The target is a DUF7344 domain-containing protein from Halobacteria.

Target sequence, possibly one domain of the protein: MMENVTHEDEDNQLSNDVLFDVLSHERRRFALYCLKRYQTPISLVDLADEVARLEYDAETPLQVSGEDVKEIYLHLYHSHIPRMEEANLLKYSQENDTVYLKSDISDLKPGKFI

Starting antibody Fv, with each chain numbered sequentially: VH: EVQLVQSGAEVKKPGASVKVSCKASGYTSTIPFIYWVRQAPGQGLEWIGEIYPQRGYTNFNEKFKSRATLTVDTSTSTAYLELSSLRSEDTAVYYCARGFSLIYWGQGTLVTVSS VL: DIQMTQSPSSLSASVGDRVTITCKASQNVGSALAWFQQKPGKAPKGLIYSGSRLQSGVPSRFSGSGSGTDFTLTISSLQPEDFATYYCQQGNGNPWTFGQGTKVEIK

A model of the two together, with the target as the first chain:
């Protein structure tokens, strides 16, 4: 049984239902794993490269074609990042094209979601 | 702030080539995709193609693929569009843009192709 | 290629009017739809991205709705600075394509 995640203020609170909904999609799980493992802020294109590496089980992101990475970037940009931001897991800066993991989520172990 | 500054207007004869530059500034991270769009006088917008310099990836609207070349000089953060075998219907303002929803646009470069 | 068809091609309106512009894609583009404003001699300016998300610095009188194939840009109360040409753009399929534009003119 998953433990409830409790936060000190409402801006950082996540319900178990919201977390399960966000994590129901594999690409969002890969994205969160990358954000936890690597320093943030990270550019969305670099995040897409790393998500591509994981999805294709490649040694480096450069082993995945640019067209496949663009597809991942497209879906992150238009769907997954906005949904994760609405769920208060991260913040996205349009100006810098960068993703910031929310600080209270940084305590979650990255391997738990893959 | 992010800025895209393009080279000045060009006048060319049919059959010539043109090379438009687009210098990106104001970034603190990896240079992402650079997009090229044109607009003929009194007409709508037409996507030419894109380049992702980190991967050497380019992709083109098939209409331009045989005549267009996209490059980036990463040391100067400058993207280039070269269009060869120019025709009068290539007369247009050429824009560079960046951001996946084309958030930032250069000021445009008018290319006039006439005898 | 995914065709983007805007309606209407032009309209005349007065300051304070509610303006609605539609954009229909020939194929499903998900939420990969943006709206731009362009004034003569200027580069396009982004208004809406991902179908309904307002760009930073864009007044809240602009809104976007829709997904898939049918999208709408709404200006809730037209202002003098809003007289321009508006374009939709899909960013899902290659090539990326734009609607033909909608010119909003003062009545």
């Amino acid at each position: 049984m998953m433990e409830n995640v409790t936060h000190e203020d409402e801006d950082n609170q996540l319900s178990n239902d919201v977390l399960f909904d966000v994590l129901s999609h594999e690409r969002r799980r890969f994205a969160l794993y990358c954000l936890k493992r690597y320093q943030t802020p990270i550019s969305l294109v670099d995040l897409a490269d790393e998500v591509a590496r994981l999805e294709y089980d490649a040694e480096t992101p450069l082993q995945v074609s640019g067209e496949d990475v663009k597809e991942i970037y497209l879906h992150l940009y238009h769907s997954h990042i906005p949904r994760m931001e609405e769920a208060n897991l991260l913040k996205y800066s349009q100006e810098n094209d960068t993703v910031y993991l929310k600080s209270d989520i940084s305590d979650l172990k990255p391997g738990k979601f893959i | 702030e992010v800025q895209l500054v393009q080279s000045g207007a060009e006048v060319k004869k049919p059959g010539a080539s043109v090379k438009v530059s687009c210098k990106a500034s104001g970034y603190t991270s990896t240079i992402p995709f650079i997009y090229w769009v044109r607009q003929a006088p009194g007409q709508g917008l037409e996507w030419i193609g894109e380049i992702y310099p980190q991967r050497g990836y380019t992709n083109f609207n098939e209409k331009f693929k045989s005549r267009a070349t996209l490059t980036v000089d990463t040391s100067t953060s400058t993207a280039y569009l070269e269009l060869s075998s120019l025709r009068s219907e290539d007369t247009a303002v050429y824009y560079c843009a960046r951001g996946f929803s084309l958030i930032y646009w250069g000021q445009g470069t008018l290319v006039t192709v006439s005898s | 290629d995914i065709q983007m068809t805007q309606s209407p091609s032009s309209l005349s309106a007065s300051v304070g009017d509610r303006v609605t512009i539609t954009c229909k894609a020939s194929q499903n583009v998900g939420s990969a739809l943006a709206w731009f404003q362009q004034k003569p001699g200027k580069a396009p300016k982004g208004l809406i991205y991902s179908g309904s998300r307002l760009q930073s610095g864009v007044p809240s009188r602009f809104s976007g709705s829709g997904s898939g194939t049918d999208f709408t840009l709404t200006i809730s109360s037209l202002q003098p600075e809003d007289f321009a040409t508006y374009y939709c753009q899909q960013g899902n399929g290659n090539p990326w394509t734009f609607g033909q534009g909608t010119k909003v003119e003062i009545k």

Nothing here comes from an assay: all structures and effects on binding are a model's predictions.

## Trial 1: heavy-chain S101P

The S101P variant's predicted engagement with the target fades sharply. In the starting design, heavy-chain Ser101 in CDR-H3 lies against target Tyr77 and hydrogen-bonds to it. With proline, no reliable binding arrangement emerges. Proline lacks both the hydroxyl and the backbone NH of serine, and its ring may force the loop into an unsuitable shape. The starting design remains the current lead.

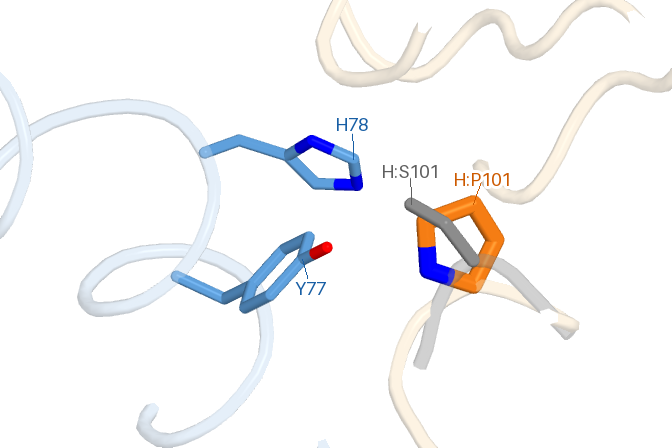
Heavy-chain S101P beside target Tyr77 and His78, with the old side chain gray, the new one orange and target residues blue. In every panel, a dashed line is a polar contact in that particular model; the description keeps to bonds found in a majority of the models.

## Trial 2: heavy-chain Y57K

With Y57K present, the binder's hold on the target is expected to loosen. Heavy-chain Tyr57 in CDR-H2 rests on target Gly66 and Glu67, whereas lysine only grazes Gly66 and forms no salt bridge with the glutamate. Heavy-chain Gln54 also loses its hydrogen bonds to target Asp46 and Asp49. Glycine leaves a helix backbone exposed, and a flat ring probably covers it better than a flexible chain does. Tyrosine stays.

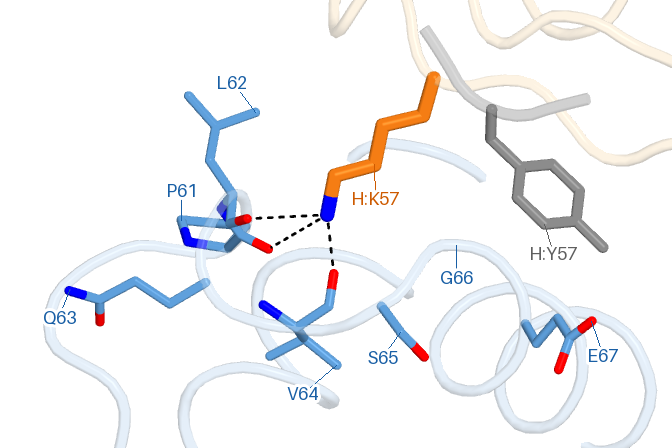
Heavy-chain Y57K with the target stretch from Pro61 to Glu67.

## Trial 3: heavy-chain T28Q+Y52N+R55G+S101M

This combination greatly impairs predicted binding, and the complex cannot be modelled with confidence. In the lead, heavy-chain Thr28 in CDR-H1 merely brushes target Asn96, but CDR-H2 is closely engaged. Its Tyr52 covers target Val45 and hydrogen-bonds to Asp49. Its Arg55 forms a salt bridge with Asp49, bonds to the backbone of Pro61 and Val64, and leans on Leu62 and Val69.

Glycine can supply none of arginine's side-chain interactions, but with heavy-chain Ser101 also replaced, the loss cannot be assigned to one position. The set is dropped.

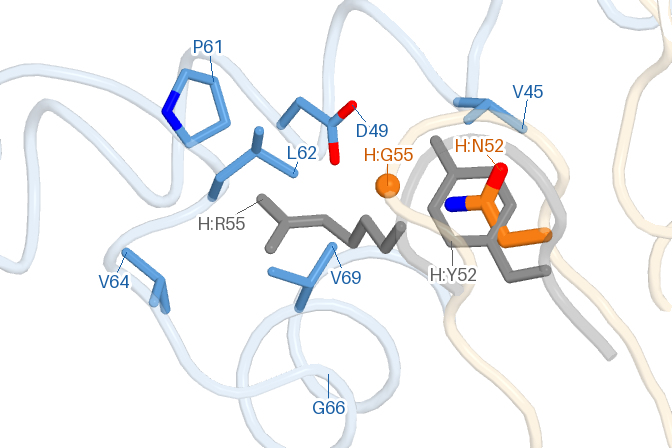
Heavy-chain R55G+Y52N near target Val45, Asp49, Leu62 and Val69.

## Trial 4: heavy-chain S101E

The binder with S101E is a far weaker predicted hit than the current lead. Serine's contact with target Tyr77 gives way to a complex with no dependable placement. Glutamate can accept hydrogen bonds, so polarity alone is apparently insufficient; its length or charge may be hard to accommodate against the ring. Serine is kept.

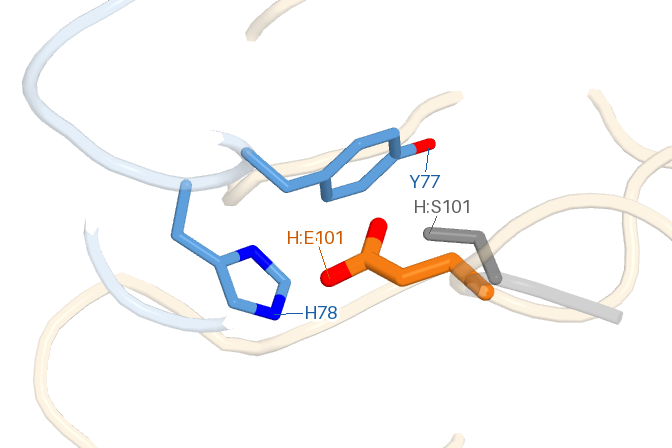
Heavy-chain S101E next to target Tyr77 and His78.

## Trial 5: heavy-chain S29I

S29I seems to leave predicted affinity intact. Heavy-chain Ser29 in CDR-H1 only skims target Ser43, Asn96 and Thr98, and isoleucine makes no lasting contact at all. This polar rim apparently offers a hydrophobic side chain little to settle against. The lead is unchanged.

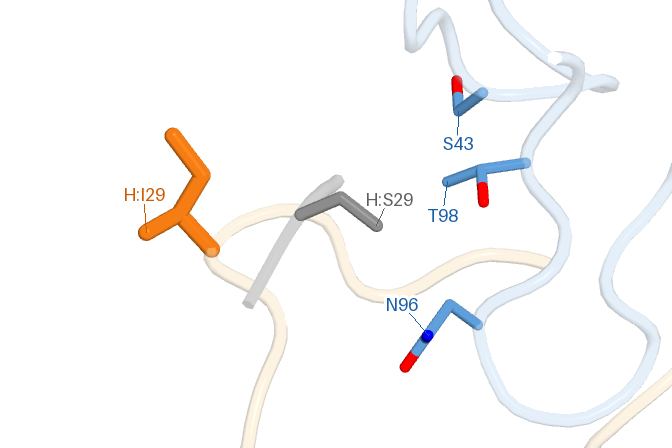
Heavy-chain S29I near target Ser43, Asn96 and Thr98.

## Trial 6: heavy-chain Y104P

The Y104P variant's modelled engagement likely remains steady. Heavy-chain Tyr104 in CDR-H3 lies against target Glu95, a contact that proline gives up. Hydrogen bonds also disappear between heavy-chain Gln54 and target Asp46, heavy-chain Ser101 and target Tyr77, and light-chain Tyr49 and target Gln94. Meanwhile, heavy-chain Arg55 and Tyr57 gain packing against target Pro61 and Lys70, respectively.

These shifts may offset each other, and they suggest that Ser101 matters for more than its hydrogen bond. The replacement is not adopted.

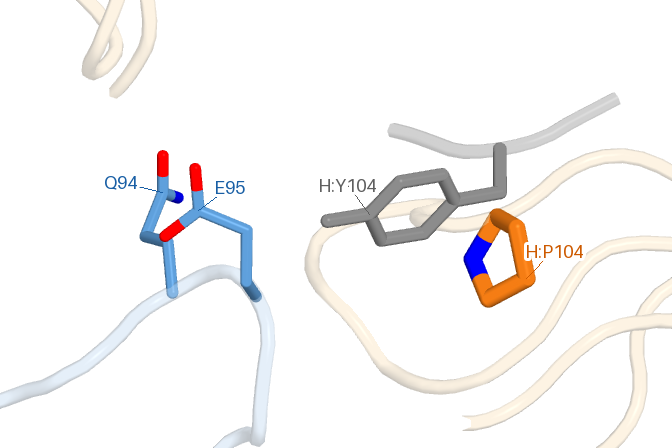
Heavy-chain Y104P beside target Gln94 and Glu95.

## Trial 7: light-chain Y49W

With Y49W in place, the binder's grip is predicted to hold. Light-chain Tyr49, a framework residue, sits against target Tyr77 and Gln94 and hydrogen-bonds to the latter. Tryptophan preserves the packing without the bond, suggesting that an aromatic surface is enough here. With no clear gain, tyrosine stays.

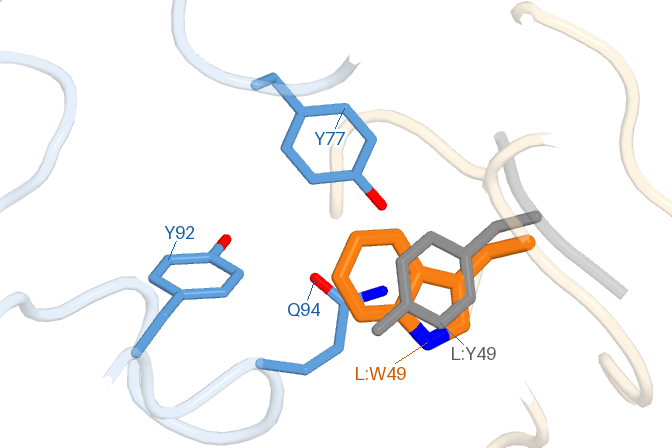
Light-chain Y49W with target Tyr77, Tyr92 and Gln94.

## Trial 8: heavy-chain Y52R

Y52R improves computed binding to the target. Where heavy-chain Tyr52 offered target Asp49 a neutral hydrogen bond, arginine forms a salt bridge, although it gives up the packing on Val45. Heavy-chain Tyr57 gains contact with target Lys70, while heavy-chain Gln54 loses its bonds to Asp46 and Asp49, and heavy-chain Arg55 slips off Val69.

A positive charge suits this acidic stretch of helix, and the new pairing probably outweighs those losses. The variant becomes the current lead.

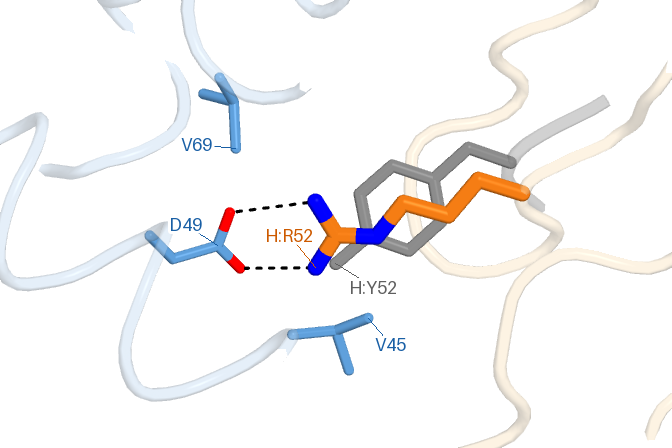
Heavy-chain Y52R among target Val45, Asp49 and Val69.

## Trial 9: heavy-chain S101P

The binder with S101P, now alongside heavy-chain Arg52, is a much weaker predicted hit than the current lead. This time the complex can be modelled, and proline still touches target Tyr77 but cannot hydrogen-bond to it. Neighbouring heavy-chain Phe100 gains a backbone bond to Tyr77 while pulling away from Lys70 and Tyr73, and light-chain Tyr49 loses its bond to target Gln94. The spread of changes suggests that proline reshapes the loop. Serine is again retained.

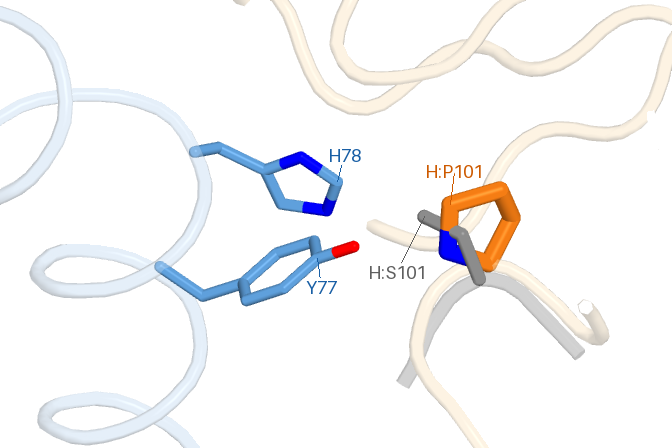
Heavy-chain S101P with target Tyr77 and His78.

## Trial 10: heavy-chain F100G

F100G seems to enhance predicted affinity. Heavy-chain Phe100 in CDR-H3 spreads across target Lys70, Tyr73, Leu74, Tyr77 and His78, whereas glycine offers just a backbone hydrogen bond to Tyr73. Elsewhere, heavy-chain Arg98 reaches the backbone of target Gln94, heavy-chain Tyr104 takes over from Ile103 in packing against that residue, and light-chain Ser50 closes on target His78. Heavy-chain Glu50 and Tyr57 lose their packing on target Lys70.

The bulky ring may have kept the surrounding loops from seating well, so extensive contact need not mean a good fit. F100G joins Y52R in the current lead.

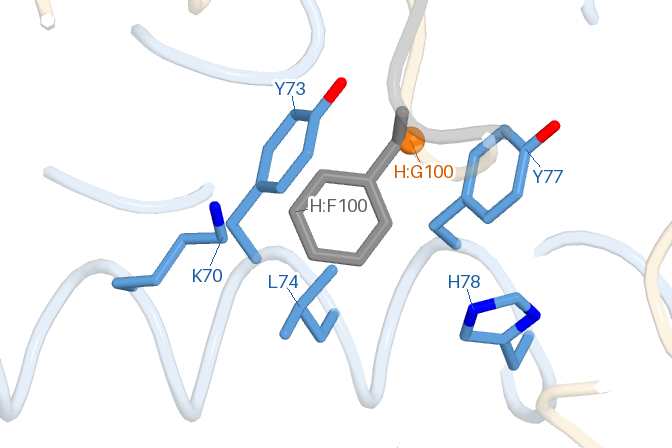
Heavy-chain F100G facing target Lys70, Tyr73, Leu74, Tyr77 and His78.

## Trial 11: heavy-chain F33L+Y57T and light-chain A32K+R53L

This variant's predicted engagement falls away steeply, leaving no trustworthy model of the complex. In the lead, heavy-chain Phe33 in CDR-H1 nestles against target Val45, Lys70 and Tyr73, and heavy-chain Tyr57 covers Gly66 and Glu67. Light-chain Ala32 in CDR-L1 touches target His78, while light-chain Arg53 in CDR-L2 rests on Pro82 and pairs with Glu86.

The replacements remove aromatic surface, abolish a charge pair and put a long, charged chain where alanine fitted. Any of these could be responsible, and none is kept.

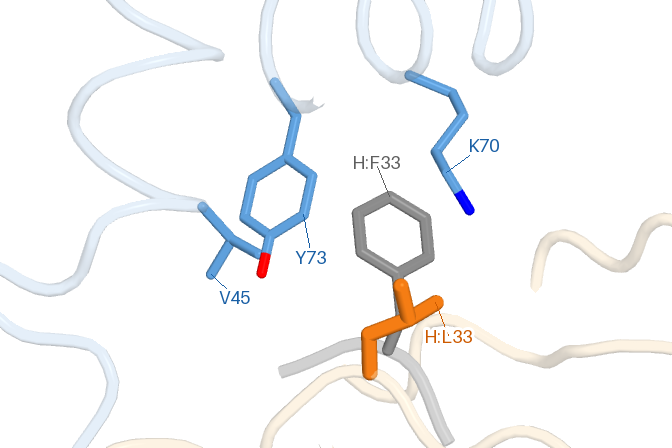
Heavy-chain F33L, laid onto the earlier design's pose, with target Val45, Lys70 and Tyr73.

## Trial 12: heavy-chain Y57Q+G100L+S101Y+Y104K

Given these replacements, the binder's hold is expected to loosen greatly, and its position on the target becomes uncertain. Heavy-chain Gly100 and Ser101 had lain close to target Tyr73 and Tyr77, so leucine and tyrosine may crowd that helix. The heavy chain also surrenders the rings of Tyr57, over target Gly66 and Glu67, and Tyr104, against Gln94 and Glu95. The effects cannot be separated, and the lead stands.

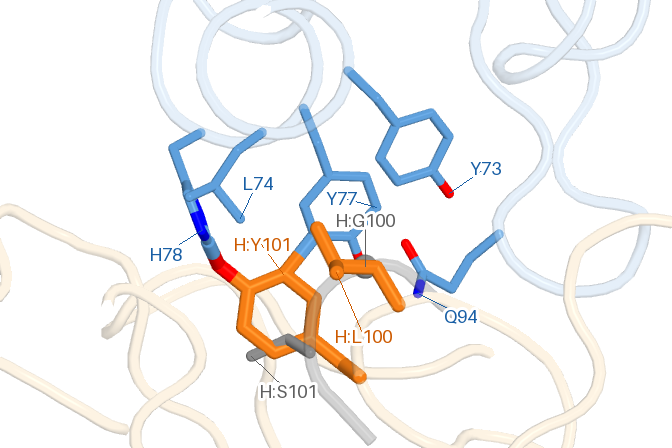
Heavy-chain G100L+S101Y near target Tyr73, Leu74, Tyr77, His78 and Gln94.

## Trial 13: heavy-chain G100P+I103S and light-chain G51A+G91Y

Together, these replacements improve modelled binding. Heavy-chain Pro100 trades glycine's backbone bond for packing against target Tyr73, Tyr77 and Asp97. Light-chain Gly91 in CDR-L3 hardly reached target Leu74 and His78, whereas tyrosine both presses against His78 and hydrogen-bonds to it. Heavy-chain position 103 stays marginal, and light-chain position 51 in CDR-L2 has no persistent contact before or after.

Heavy-chain Thr30, Glu50 and Arg52 gain packing on target Asp46, Lys70 and Val45, respectively, while heavy-chain Ser101 eases off Tyr77 and light-chain Ala32 off His78. Proline's compact ring suits aromatic neighbours, and the new tyrosine may use space that phenylalanine vacated, but no replacement can be credited alone. The whole set enters the current lead.

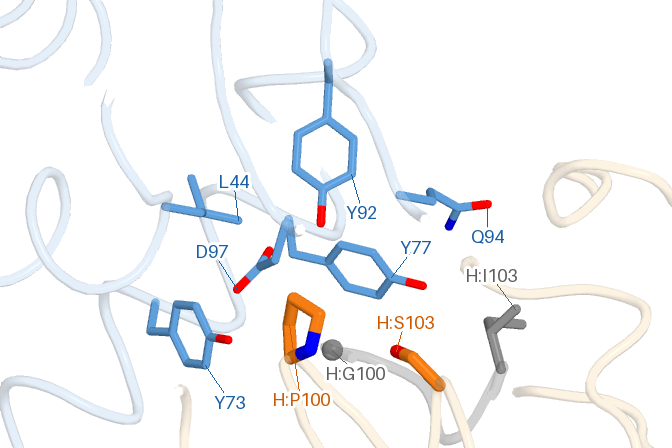
Heavy-chain G100P+I103S near target Tyr73, Tyr77, Gln94 and Asp97.

## Trial 14: heavy-chain R52Y+P100F+S103I and light-chain Y91G

The binder with these reversions is a far weaker predicted hit than the current lead. Heavy-chain Tyr52 reduces the salt bridge with target Asp49 to a hydrogen bond, and light-chain Gly91 relinquishes the close contact with His78. Heavy-chain Phe100 returns to target Leu74 and His78 and leaves Asp97. Heavy-chain Ile103 regains target Gln94, as heavy-chain Arg98 and Tyr104 lose it.

Only light-chain G51A distinguishes this variant from the starting design, so that replacement by itself apparently cannot sustain the gains. The reversions are discarded.

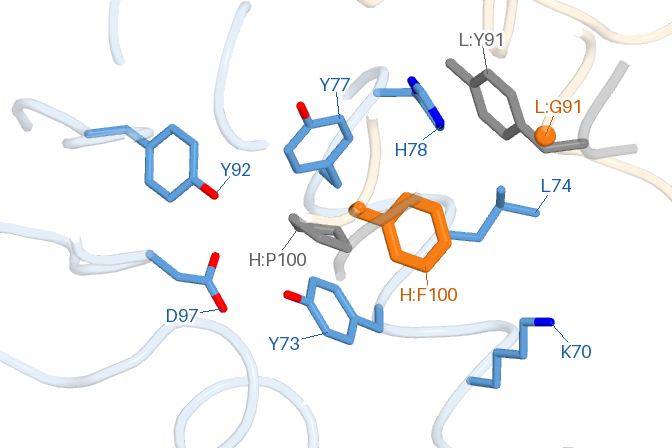
Heavy-chain P100F and light-chain Y91G with target Tyr73, Leu74, Tyr77, His78 and Asp97.

## Trial 15: heavy-chain Y57F

Y57F appears to leave computed affinity about where it was. Phenylalanine covers target Gly66 and Glu67 just as tyrosine does. Set beside the lysine result, this suggests that the ring does the work and the hydroxyl is dispensable. The lead keeps tyrosine.

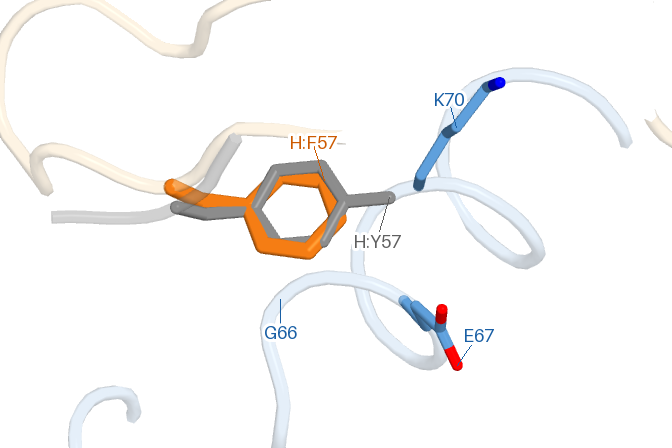
Heavy-chain Y57F beside target Gly66, Glu67 and Lys70.

## Trial 16: heavy-chain R98K+Y104Q and light-chain A32L+Y49F

This variant's modelled engagement likely drops sharply, and no convincing complex is obtained. In the lead, heavy-chain Arg98 in CDR-H3 hydrogen-bonds to the backbone of target Gln94 and Glu95, while heavy-chain Tyr104 lies against both. Light-chain Ala32 just brushes target His78, and light-chain Tyr49 meets Tyr77.

Lysine keeps the charge but lacks arginine's forked array of hydrogen-bond donors, and leucine may crowd the space around His78. Neither idea is tested in isolation, and the set is dropped.

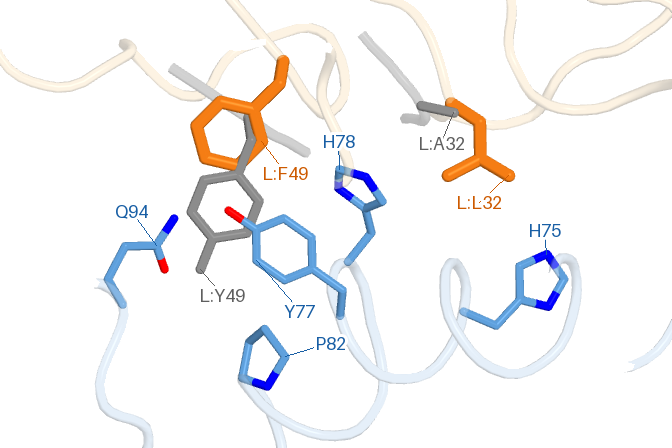
Light-chain Y49F+A32L near target Tyr77, His78, Pro82 and Gln94.

## Trial 17: heavy-chain Y35R

With Y35R present, the binder's hold is predicted to loosen severely. Heavy-chain Tyr35 in CDR-H1 makes only glancing contact with target Lys70, yet the arginine variant finds no consistent placement. That slight contact does not explain the loss. Arginine might repel the lysine or disturb the antibody's own packing. Tyrosine is retained.

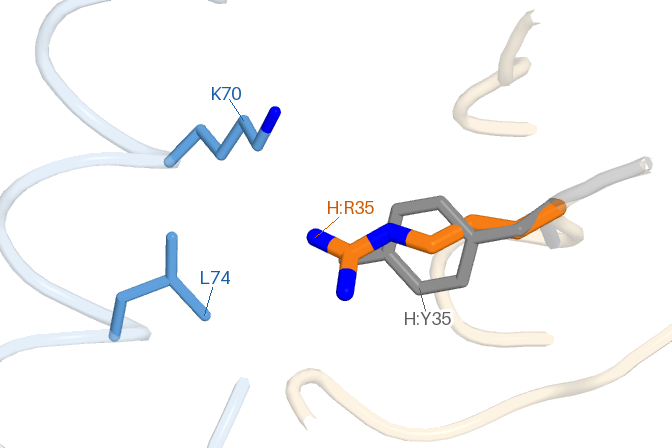
Heavy-chain Y35R, laid onto the earlier design's pose, with target Lys70 and Leu74.

## What the predictions favor

The best design overall comes from trial 13 and carries heavy-chain Y52R+F100P+I103S and light-chain G51A+G91Y. Its interface is modelled with confidence, and its predicted binding is far better than that of the starting design.

Final sequence: VH: EVQLVQSGAEVKKPGASVKVSCKASGYTSTIPFIYWVRQAPGQGLEWIGEIRPQRGYTNFNEKFKSRATLTVDTSTSTAYLELSSLRSEDTAVYYCARGPSLSYWGQGTLVTVSS VL: DIQMTQSPSSLSASVGDRVTITCKASQNVGSALAWFQQKPGKAPKGLIYSASRLQSGVPSRFSGSGSGTDFTLTISSLQPEDFATYYCQQYNGNPWTFGQGTKVEIK

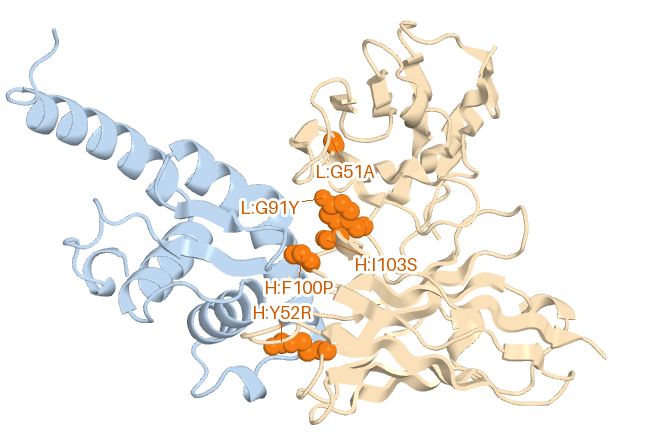
The final complex, with the target pale blue, the binder pale orange and side chains that differ from the start as orange spheres.

The predictions favor complementary charges around the target's helices: heavy-chain Arg52 and Arg55 at target Asp49, heavy-chain Glu50 at Lys70, and light-chain Arg53 at Glu86. Aromatic rings supply much of the packing. Heavy-chain Phe33 meets target Val45, Lys70 and Tyr73; tyrosine or phenylalanine at heavy-chain 57 covers Gly66 and Glu67; and light-chain Tyr49 and Trp96 meet Tyr77 and Leu74, respectively.

Against target Tyr73 and Tyr77, the models prefer a compact residue at heavy-chain 100, either glycine or, with its accompanying replacements, proline, followed by serine at 101. Target His78 takes hydrogen bonds from light-chain Ser31, Ser50 and Tyr91. The target's Gln94–Glu95 loop is held by heavy-chain Arg98 and Tyr104 and light-chain Ser56.

The predictions argue against phenylalanine at heavy-chain 100, proline or glutamate at 101, lysine at 57 and arginine at 35. Combinations that strip away several established aromatic or charged contacts also fare poorly.